A binder at this site on an acyl-CoA thioesterase from a Rhodospirillales bacterium faces a mixed chemical problem. Greasy and charged side chains sit together on helices, beside strands and loops, and any polar group stripped of its water needs a new partner. The binder here is a nanobody. All structures and binding effects below are model predictions, not experimental findings.

Target sequence: MLGHVNNVLYYRFFEAVVVRFVMEEAGVDWLKDEISPQAVETLCRFHRPLSFPETVEAGLRVAKIGNSSVTFDIGLFGEQDDTPSATGHFVHVFVNAETLKSQPIPEKKRKVLEKFT

Starting nanobody: QVQLVESGGGSVQAGGSLRLSCAASGSSLSDYILAWFRQAPGKGREGVAVIGGGADYADAVKGRFTISQDNAKNTLYLQMNSLKPEDTAMYYCAAFQLVRGGFFQYFLRIESYWGQGTQVTVSS

Folding the sequences together gives this model.
């Protein structure tokens, strides 16, 4: 089953997974942080449609850590497969919240990101 | 956790309008990714509209349908204009929540909650 909303829903799941990861694990707080991540690139590949209401699991890993950037790989998995129904590639760049210019990843956050490579 | 009840379905002639409502209880809709789905006879369930940060739509309904939510009333809406016979389907409200999966790497389970559906029938 293919349709625009299905693709958009996958993007929303990918976004939610990444946002939750950076908040819960790396302690990102967009309201208070001086240096915070901003999404600059997304690529999603759709291998098969999800057949709702099946259960979906999402896995995230840190694929690359640059000076100011971090790349996440995300997989979405249906109930009976160990291969993903969809995969996501998301690049975040840490920026100064006021100027929006790129900044090095804060050291504490970098150490957390390294744990999930 | 969230209970969803759709209403507003019915029969209408082509070109007509209907407004679907999805009343939520048990939890605030603001905690979920929200969508409308539909299922025509003999077909799988297909996404129609999703809301969060903005609205997005399946190509077949773009420009004719509008998704919206009213957090004060804990209700999701689908305004359907310029209805066509091919819009005939059971329409479902859906709410999605990400919860920790229990793996030692970073995994989440996407839990879905669904209403019972409301029938929309469009005659020529």
């Amino acid at each position: 089953m293919l349709g625009h909303v299905n693709n958009v829903l996958y993007y929303r799941f990918f976004e939610a997974v990444v946002v939750r990861f950076v908040m819960e694990e790396a302690g990102v707080d967009w309201l208070k942080d001086e240096i915070s991540p901003q999404a600059v690139e997304t690529l999603c590949r759709f291998h098969r449609p999800l057949s709702f209401p099946e259960t979906v699991e999402a896995g995230l890993r840190v694929a690359k850590i640059g000076n100011s950037s971090v790349t996440f790989d995300i997989g979405l998995f249906g109930e009976q497969d160990d291969t993903p129904s969809a995969t996501g590639h998301f690049v975040h760049v840490f920026v100064n919240a006021e100027t929006l210019k790129s900044q090095p990843i804060p050291e504490k956050k970098r150490k957390v990101l390294e744990k999930f490579t | 956790q969230v209970q969803l009840v759709e209403s507003g379905g019915g029969s209408v002639q082509a070109g007509g309008s209907l407004r679907l409502s999805c009343a939520a209880s048990g939890s605030s809709l603001s905690d979920y990714i929200l969508a409308w789905f539909r299922q025509a006879p003999g077909k799988g369930r297909e996404g129609v509209a999703v809301i969060g940060g903005g609205a997005d739509y399946a190509d077949a309904v773009k420009g004719r349908f509008t998704i919206s939510q009213d957090n004060a009333k804990n209700t999701l809406y689908l305004q359907m204009n310029s209805l066509k016979p091919e819009d005939t389907a059971m329409y479902y409200c859906a709410a999605f929540q990400l919860v920790r999966g229990g793996f030692f790497q970073y995994f989440l389970r996407i839990e879905s909650y669904w209403g019972q559906g409301t029938q929309v029938t469009v005659s020529s």

Numbering runs sequentially along each chain rather than by an antibody scheme. Each variant carries substitutions in the baseline, the best nanobody so far, and is compared with it.

## Variant 1

Binding-wise, the F103G and F107W variant is predicted to be improved. Binder position 103 has no steady contact before or after. At CDR3 position 107, phenylalanine lies against target A58 and G59, and the broader tryptophan also reaches E57 and F77. That extra coverage is a plausible source of the gain, although the substitutions are not tested separately. Both enter the baseline.

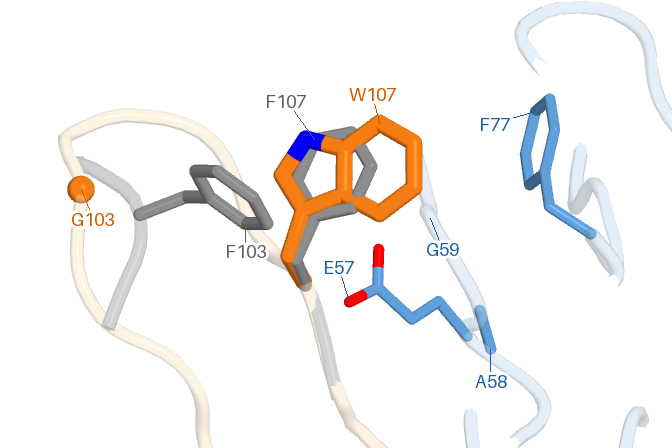
F107W and F103G beside target E57, A58, G59 and F77, with old side chains gray, new ones orange and target residues blue. Throughout, dashed lines are the polar contacts of just the one model drawn; some don't hold up in repeat predictions, and the text doesn't count them.

## Variant 2

It is through G53N, F104G and Q105L that the binder is modified, and its predicted affinity rises. In CDR2, N53 makes a backbone hydrogen bond to target R12, replacing one from binder G52. In CDR3, position 104 gives up a glancing touch on target F116, while L105 settles against that ring, which glutamine did not steadily contact. Leucine suits an aromatic neighbor, but the credit cannot be divided. All three are carried forward.

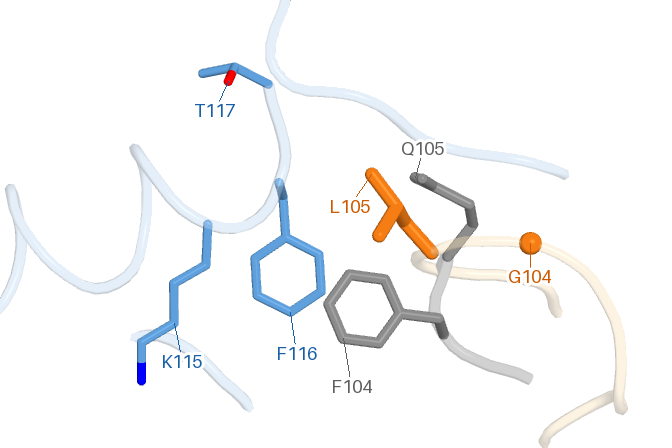
Q105L and F104G near target K115, F116 and T117.

## Variant 3

Taken together, I33A, A35L and F96H are predicted to disfavor binding strongly. In CDR1, I33 rests on target R12 and F13, whereas alanine only grazes L9 and F13; L35 gains contact with target L9. H96 keeps the phenylalanine's partners, target L9, F13 and F52, and adds P53, but puts a polar ring in greasy surroundings. Poorer hydrophobic packing may explain the loss. The baseline stays.

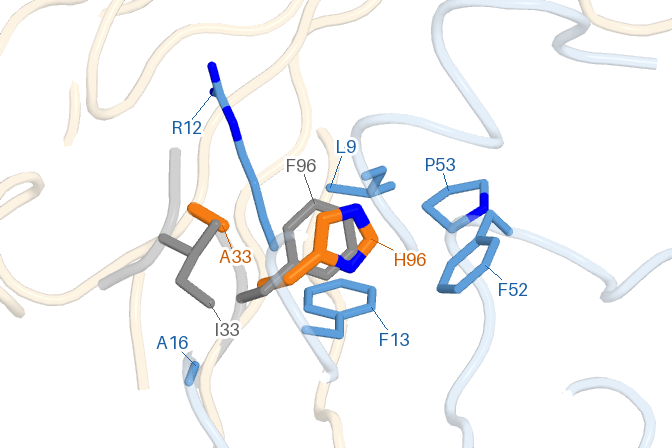
F96H and I33A with target L9, R12, F13 and F52.

## Variant 4

For L105P, Y106L and L108N, predicted binding is about unchanged. P105 still meets target F116 and adds E25. L106 loses target E25 but retains F21, L60, F116 and the backbone bond to L60. N108 trades packing on target V17 and R20 for a hydrogen bond to R20, keeping its backbone bond to target A58. Gains and losses may cancel, and nothing is adopted.

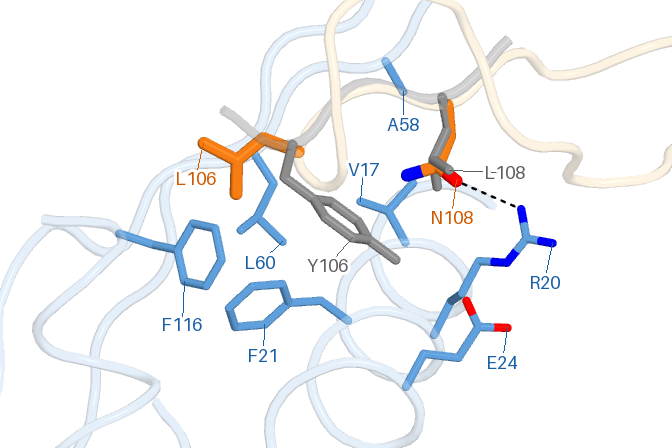
Y106L and L108N with target V17, R20, F21, L60 and F116.

## Variant 5

With A58T, Y106G and I110K, predicted affinity falls sharply. No reliable pose emerges, so only the old contacts can guide us. Binder A58 has no steady partner, but Y106 covers target F21, E25, L60 and F116, and I110 covers target F13 and V56. Removing one hydrophobic side chain and charging the other could undermine the CDR3 grip. The baseline is retained.

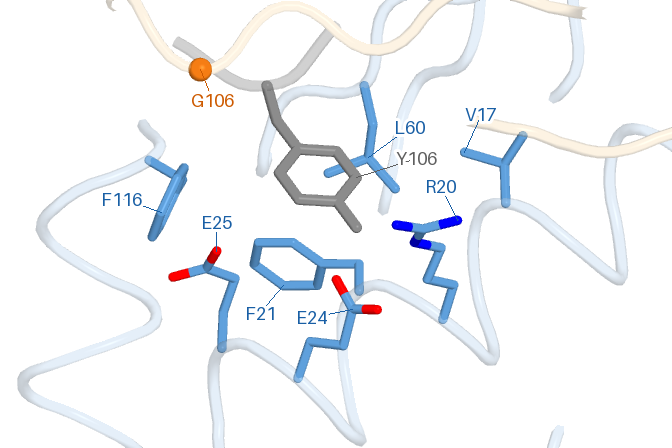
Y106G, laid onto the baseline's pose, near target F21, E25, L60 and F116.

## Variant 6

As a pair, L108E and R109H appear binding-neutral in the model. E108 preserves leucine's packing on target V17 and R20 and adds a salt bridge to R20. Position 109 exchanges contact with target T55 for a hydrogen bond to target E57. The new polar interactions may only repay the cost of shedding water. Neither substitution is kept.

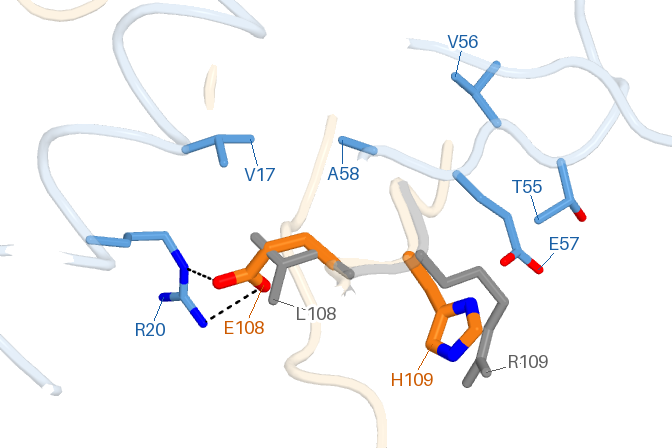
L108E and R109H with target V17, R20, T55 and E57.

## Variant 7

Predicted binding is impaired in the A58R, F96Y and L108P variant. Binder R58 only brushes target V5. Y96 keeps target L9 and F13 but loses F52, perhaps because its hydroxyl fits this nonpolar patch poorly. P108 retains target V17 and a backbone bond to target A58, but leaves R20. Either loss could matter, and the baseline stands.

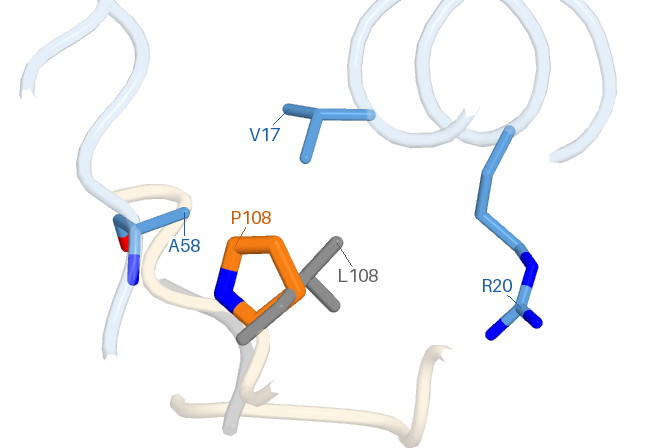
L108P beside target V17, R20 and A58.

## Variant 8

A55P, D56E and Y106L modify the binder, and its computed affinity falls. P55 loses a faint contact with target R12. The longer E56 bonds to target H4 and abandons the aspartate's salt bridge to R12. L106 makes the same contacts as in variant 4, which held level, so suspicion leans toward the CDR2 substitutions. None is carried forward.

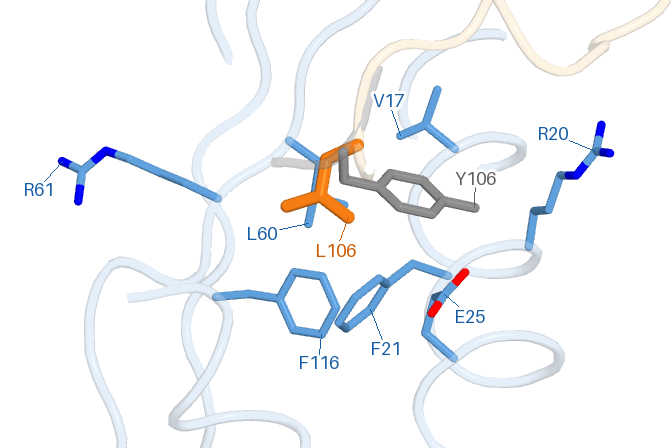
Y106L with target F21, E25, L60 and F116.

## Variant 9

In combination, V50T, L98Y and Y106F appear to disfavor binding heavily in the model. T50 keeps target V8 and L9, reaches V5 and hydrogen-bonds to R12. Y98 leaves target V17 for F13, while F106 keeps the tyrosine's contacts and adds target V17 and R20. The contacts alone do not explain so large a drop, though a bulky ring at 98 may fit the helix badly. The baseline remains.

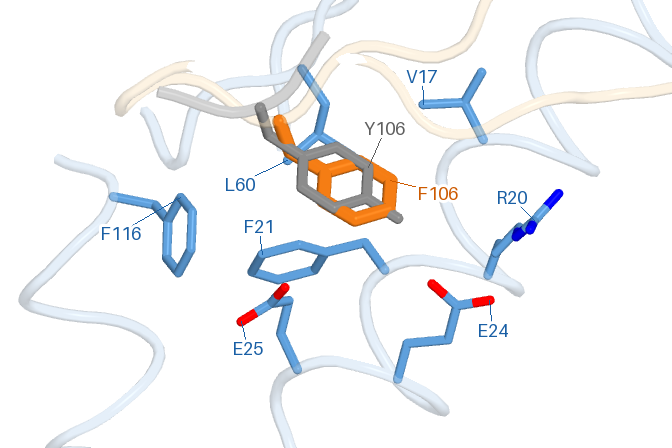
Y106F with target V17, R20, F21, L60 and F116.

## Variant 10

The R100S, L108R and I110Y variant is expected to bind far more weakly. Serine forfeits the salt bridges from binder R100 to target E24 and E25. R108 pairs with E24 but brings positive charge close to target R20. Y110 keeps target F13 and V56 and adds a hydrogen bond to the F13 backbone. Poorer charge matching is a reasonable inference, and the set is dropped.

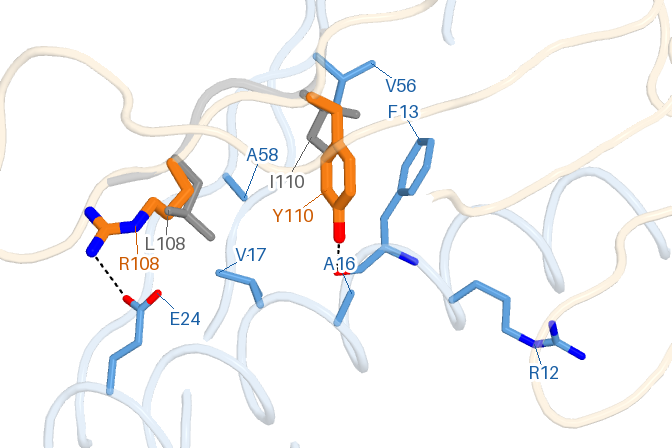
I110Y and L108R with target F13, V17, E24 and V56.

## Variant 11

After F96I and L98M, modelled affinity falls steeply. I96 holds only target F13, losing L9 and F52. M98 preserves leucine's contacts with target A16, V17 and R20 and adds F13. Elsewhere, binder R100 loses its bridge to target E24. Both replacements are hydrophobic, suggesting that shape matters here as well as greasiness. The baseline is unchanged.

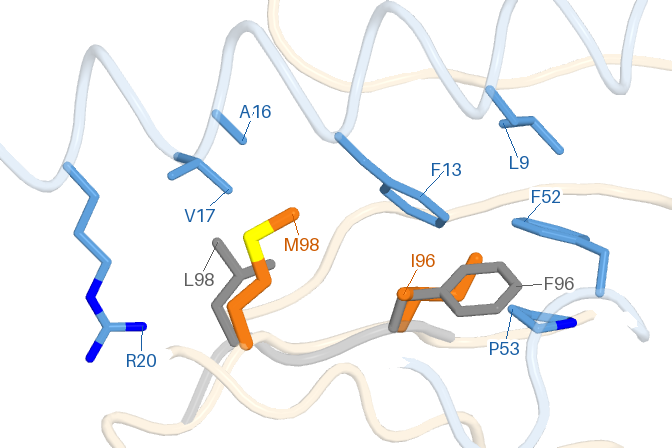
L98M and F96I with target L9, F13, A16, V17 and F52.

## Variant 12

Jointly, D56E, F96L and L108V are predicted to carry a large binding penalty. E56 again lacks the salt bridge to target R12, and L96 keeps target F13 and F52 but misses L9. The shorter V108 stays on target A58 but no longer reaches V17 or R20. Each conservative substitution sheds contact, so the costs may add up. None is retained.

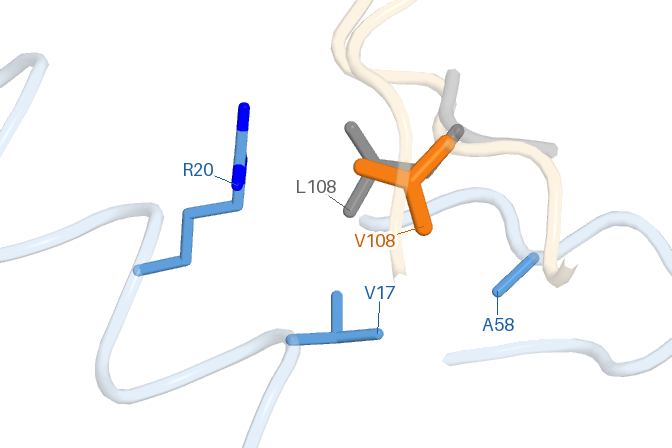
L108V near target V17, R20 and A58.

## Variant 13

Binding is predicted to be severely impaired with D56N, F96D and L98A. Neutral N56 loses the salt bridge to target R12. D96 pairs with R12 instead, leaving target L9, F13 and F52, while A98 still touches target A16, V17 and R20. The pose shifts, and binder F37 leaves target F52. A salt bridge seems a poor replacement for the aromatic packing, and the baseline stays.

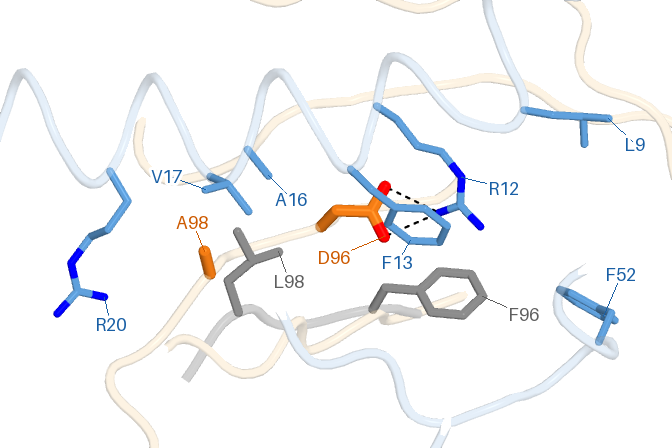
L98A and F96D with target R12, F13, A16, V17 and F52.

## Variant 14

Through R100Y, L105M and L108V, computed affinity drops a long way. Y100 merely skims target R20 and E25, without arginine's salt bridges to E24 and E25. M105 moves from target F116 to R61, and V108 again falls short of target V17 and R20. The losses at 100 and 108 echo variants 10 and 12 without isolating a cause. The set is discarded.

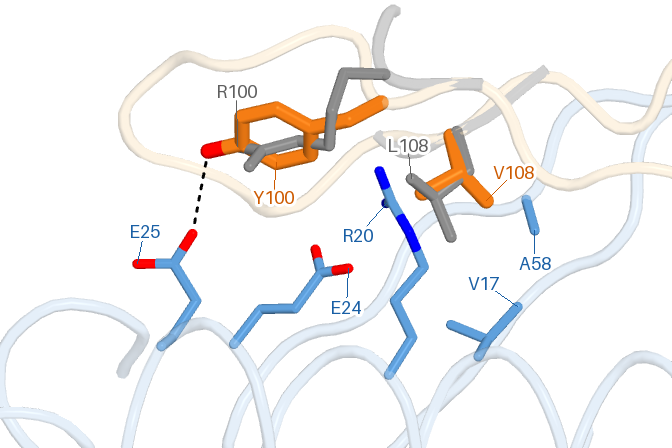
L108V and R100Y with target V17, R20, E24 and E25.

## Variant 15

Taken as a set, Y57F, A58F and Y106F are predicted to be roughly binding-neutral. In CDR2, position 57 only grazes target V8 with either ring, while F58 gains contact with V8. F106 keeps the tyrosine's contacts and adds target R20. The hydroxyl at 106 therefore looks dispensable, pointing to V50T or L98Y as the likelier trouble in variant 9. The baseline holds.

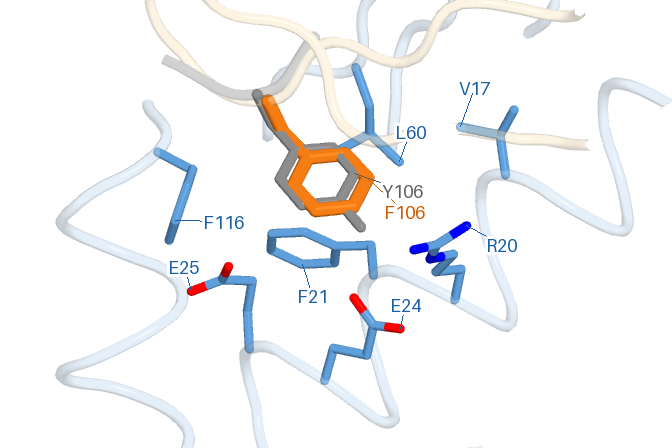
Y106F beside target R20, F21, E25, L60 and F116.

## Variant 16

In binding terms, the I33A, V50T and F96L variant is predicted to be impaired. A33 barely reaches target R12 and F13. T50 hydrogen-bonds to R12 and meets target V5, but gives up the valine's packing on V8 and L9. L96 also loses target L9. Thinner hydrophobic cover over this helix probably outweighs the new bond, and nothing is kept.

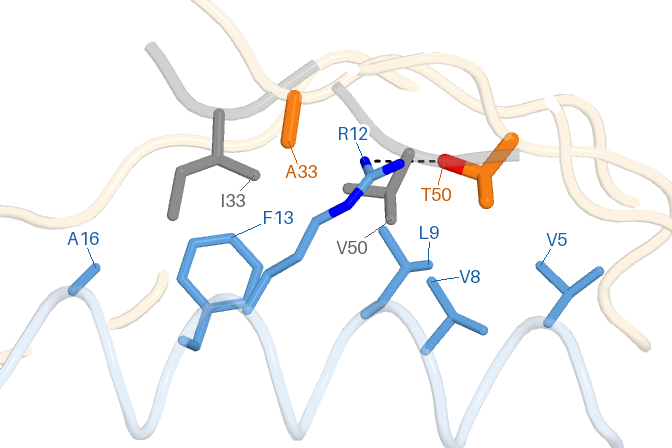
V50T and I33A with target V5, V8, L9, R12 and F13.

## Variant 17

When N53L, L105R and I110A are introduced, expected affinity falls. L53 loses the backbone bond to target R12, and R105 leaves target F116 without finding a steady partner. A110 still touches target F13 and V56, though a methyl group presumably fills less space than isoleucine. All three could contribute, and the baseline is retained.

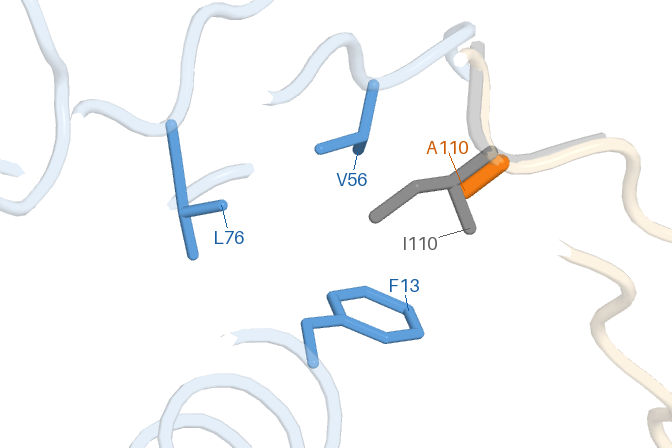
I110A with target F13, V56 and L76.

## Variant 18

Together, L98Y and I110K appear strongly unfavorable for predicted binding. Y98 keeps target V17 and its backbone bond to R20, trading A16 for target F13 and A58. K110 retains isoleucine's contacts with target F13 and V56, but places a charge by these nonpolar residues with no salt bridge. Crowding and charge burial are plausible costs that the contacts alone cannot establish. Neither substitution is adopted.

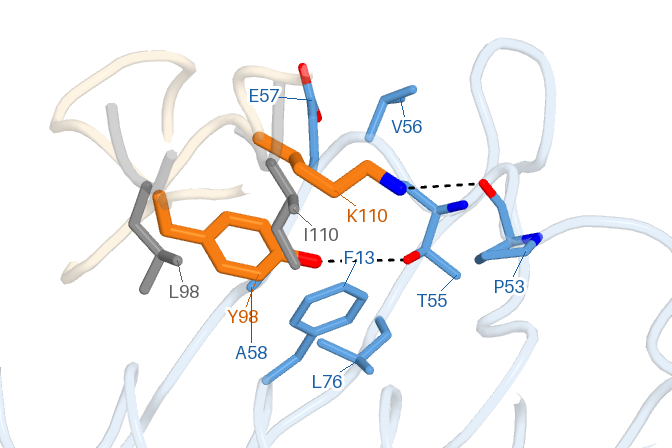
L98Y and I110K with target F13, V56 and A58.

## What the predictions favor

The best design is variant 2, carrying G53N, F103G, F104G, Q105L and F107W. It is predicted to bind far better than the starting nanobody, with moderate confidence in the modelled interface.

Final nanobody: QVQLVESGGGSVQAGGSLRLSCAASGSSLSDYILAWFRQAPGKGREGVAVIGNGADYADAVKGRFTISQDNAKNTLYLQMNSLKPEDTAMYYCAAFQLVRGGGGLYWLRIESYWGQGTQVTVSS

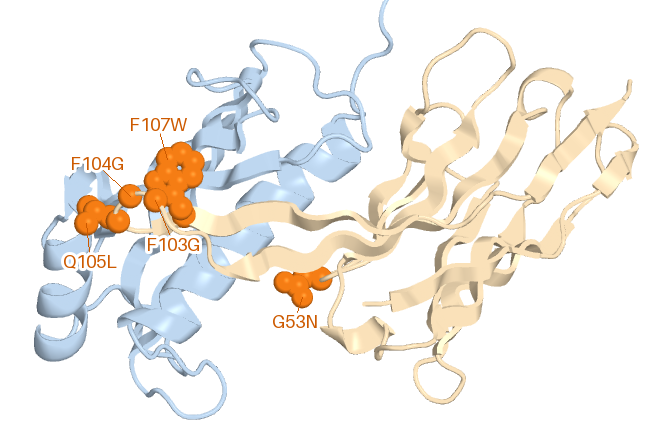
The final complex, with the target pale blue, the binder pale orange and side chains that differ from the start as orange spheres.

Since substitutions always come in groups, preferences at single positions are inferences. The predictions favor a CDR3 that lies along the target strand, with binder residues 106, 108 and 110 making backbone bonds to target L60, A58 and V56. They favor tryptophan at binder 107 reaching target F77, and leucine at 105 against target F116. Binder 106 suits a sizable hydrophobic side chain, with tyrosine, phenylalanine and leucine all tolerated in some combination.

The greasy helical surface appears to want closely fitted nonpolar partners: binder F96 across target L9, F13 and F52, L98 on A16 and V17, and I110 on F13 and V56, supported by binder I33, F37, V50 and W114. Every variant that replaces F96, L98 or I110 is predicted to bind less well.

Among the charges, the predictions favor binder D56 and N53 at target R12, and binder R100 at target E24 and E25. Binder 108 seems to need a side chain that engages target R20 without repelling it, such as leucine, asparagine or glutamate. The changes to avoid are shrinking, enlarging or charging the fitted hydrophobic residues at 96, 98 and 110, breaking the established salt bridges, and placing another positive charge beside target R20.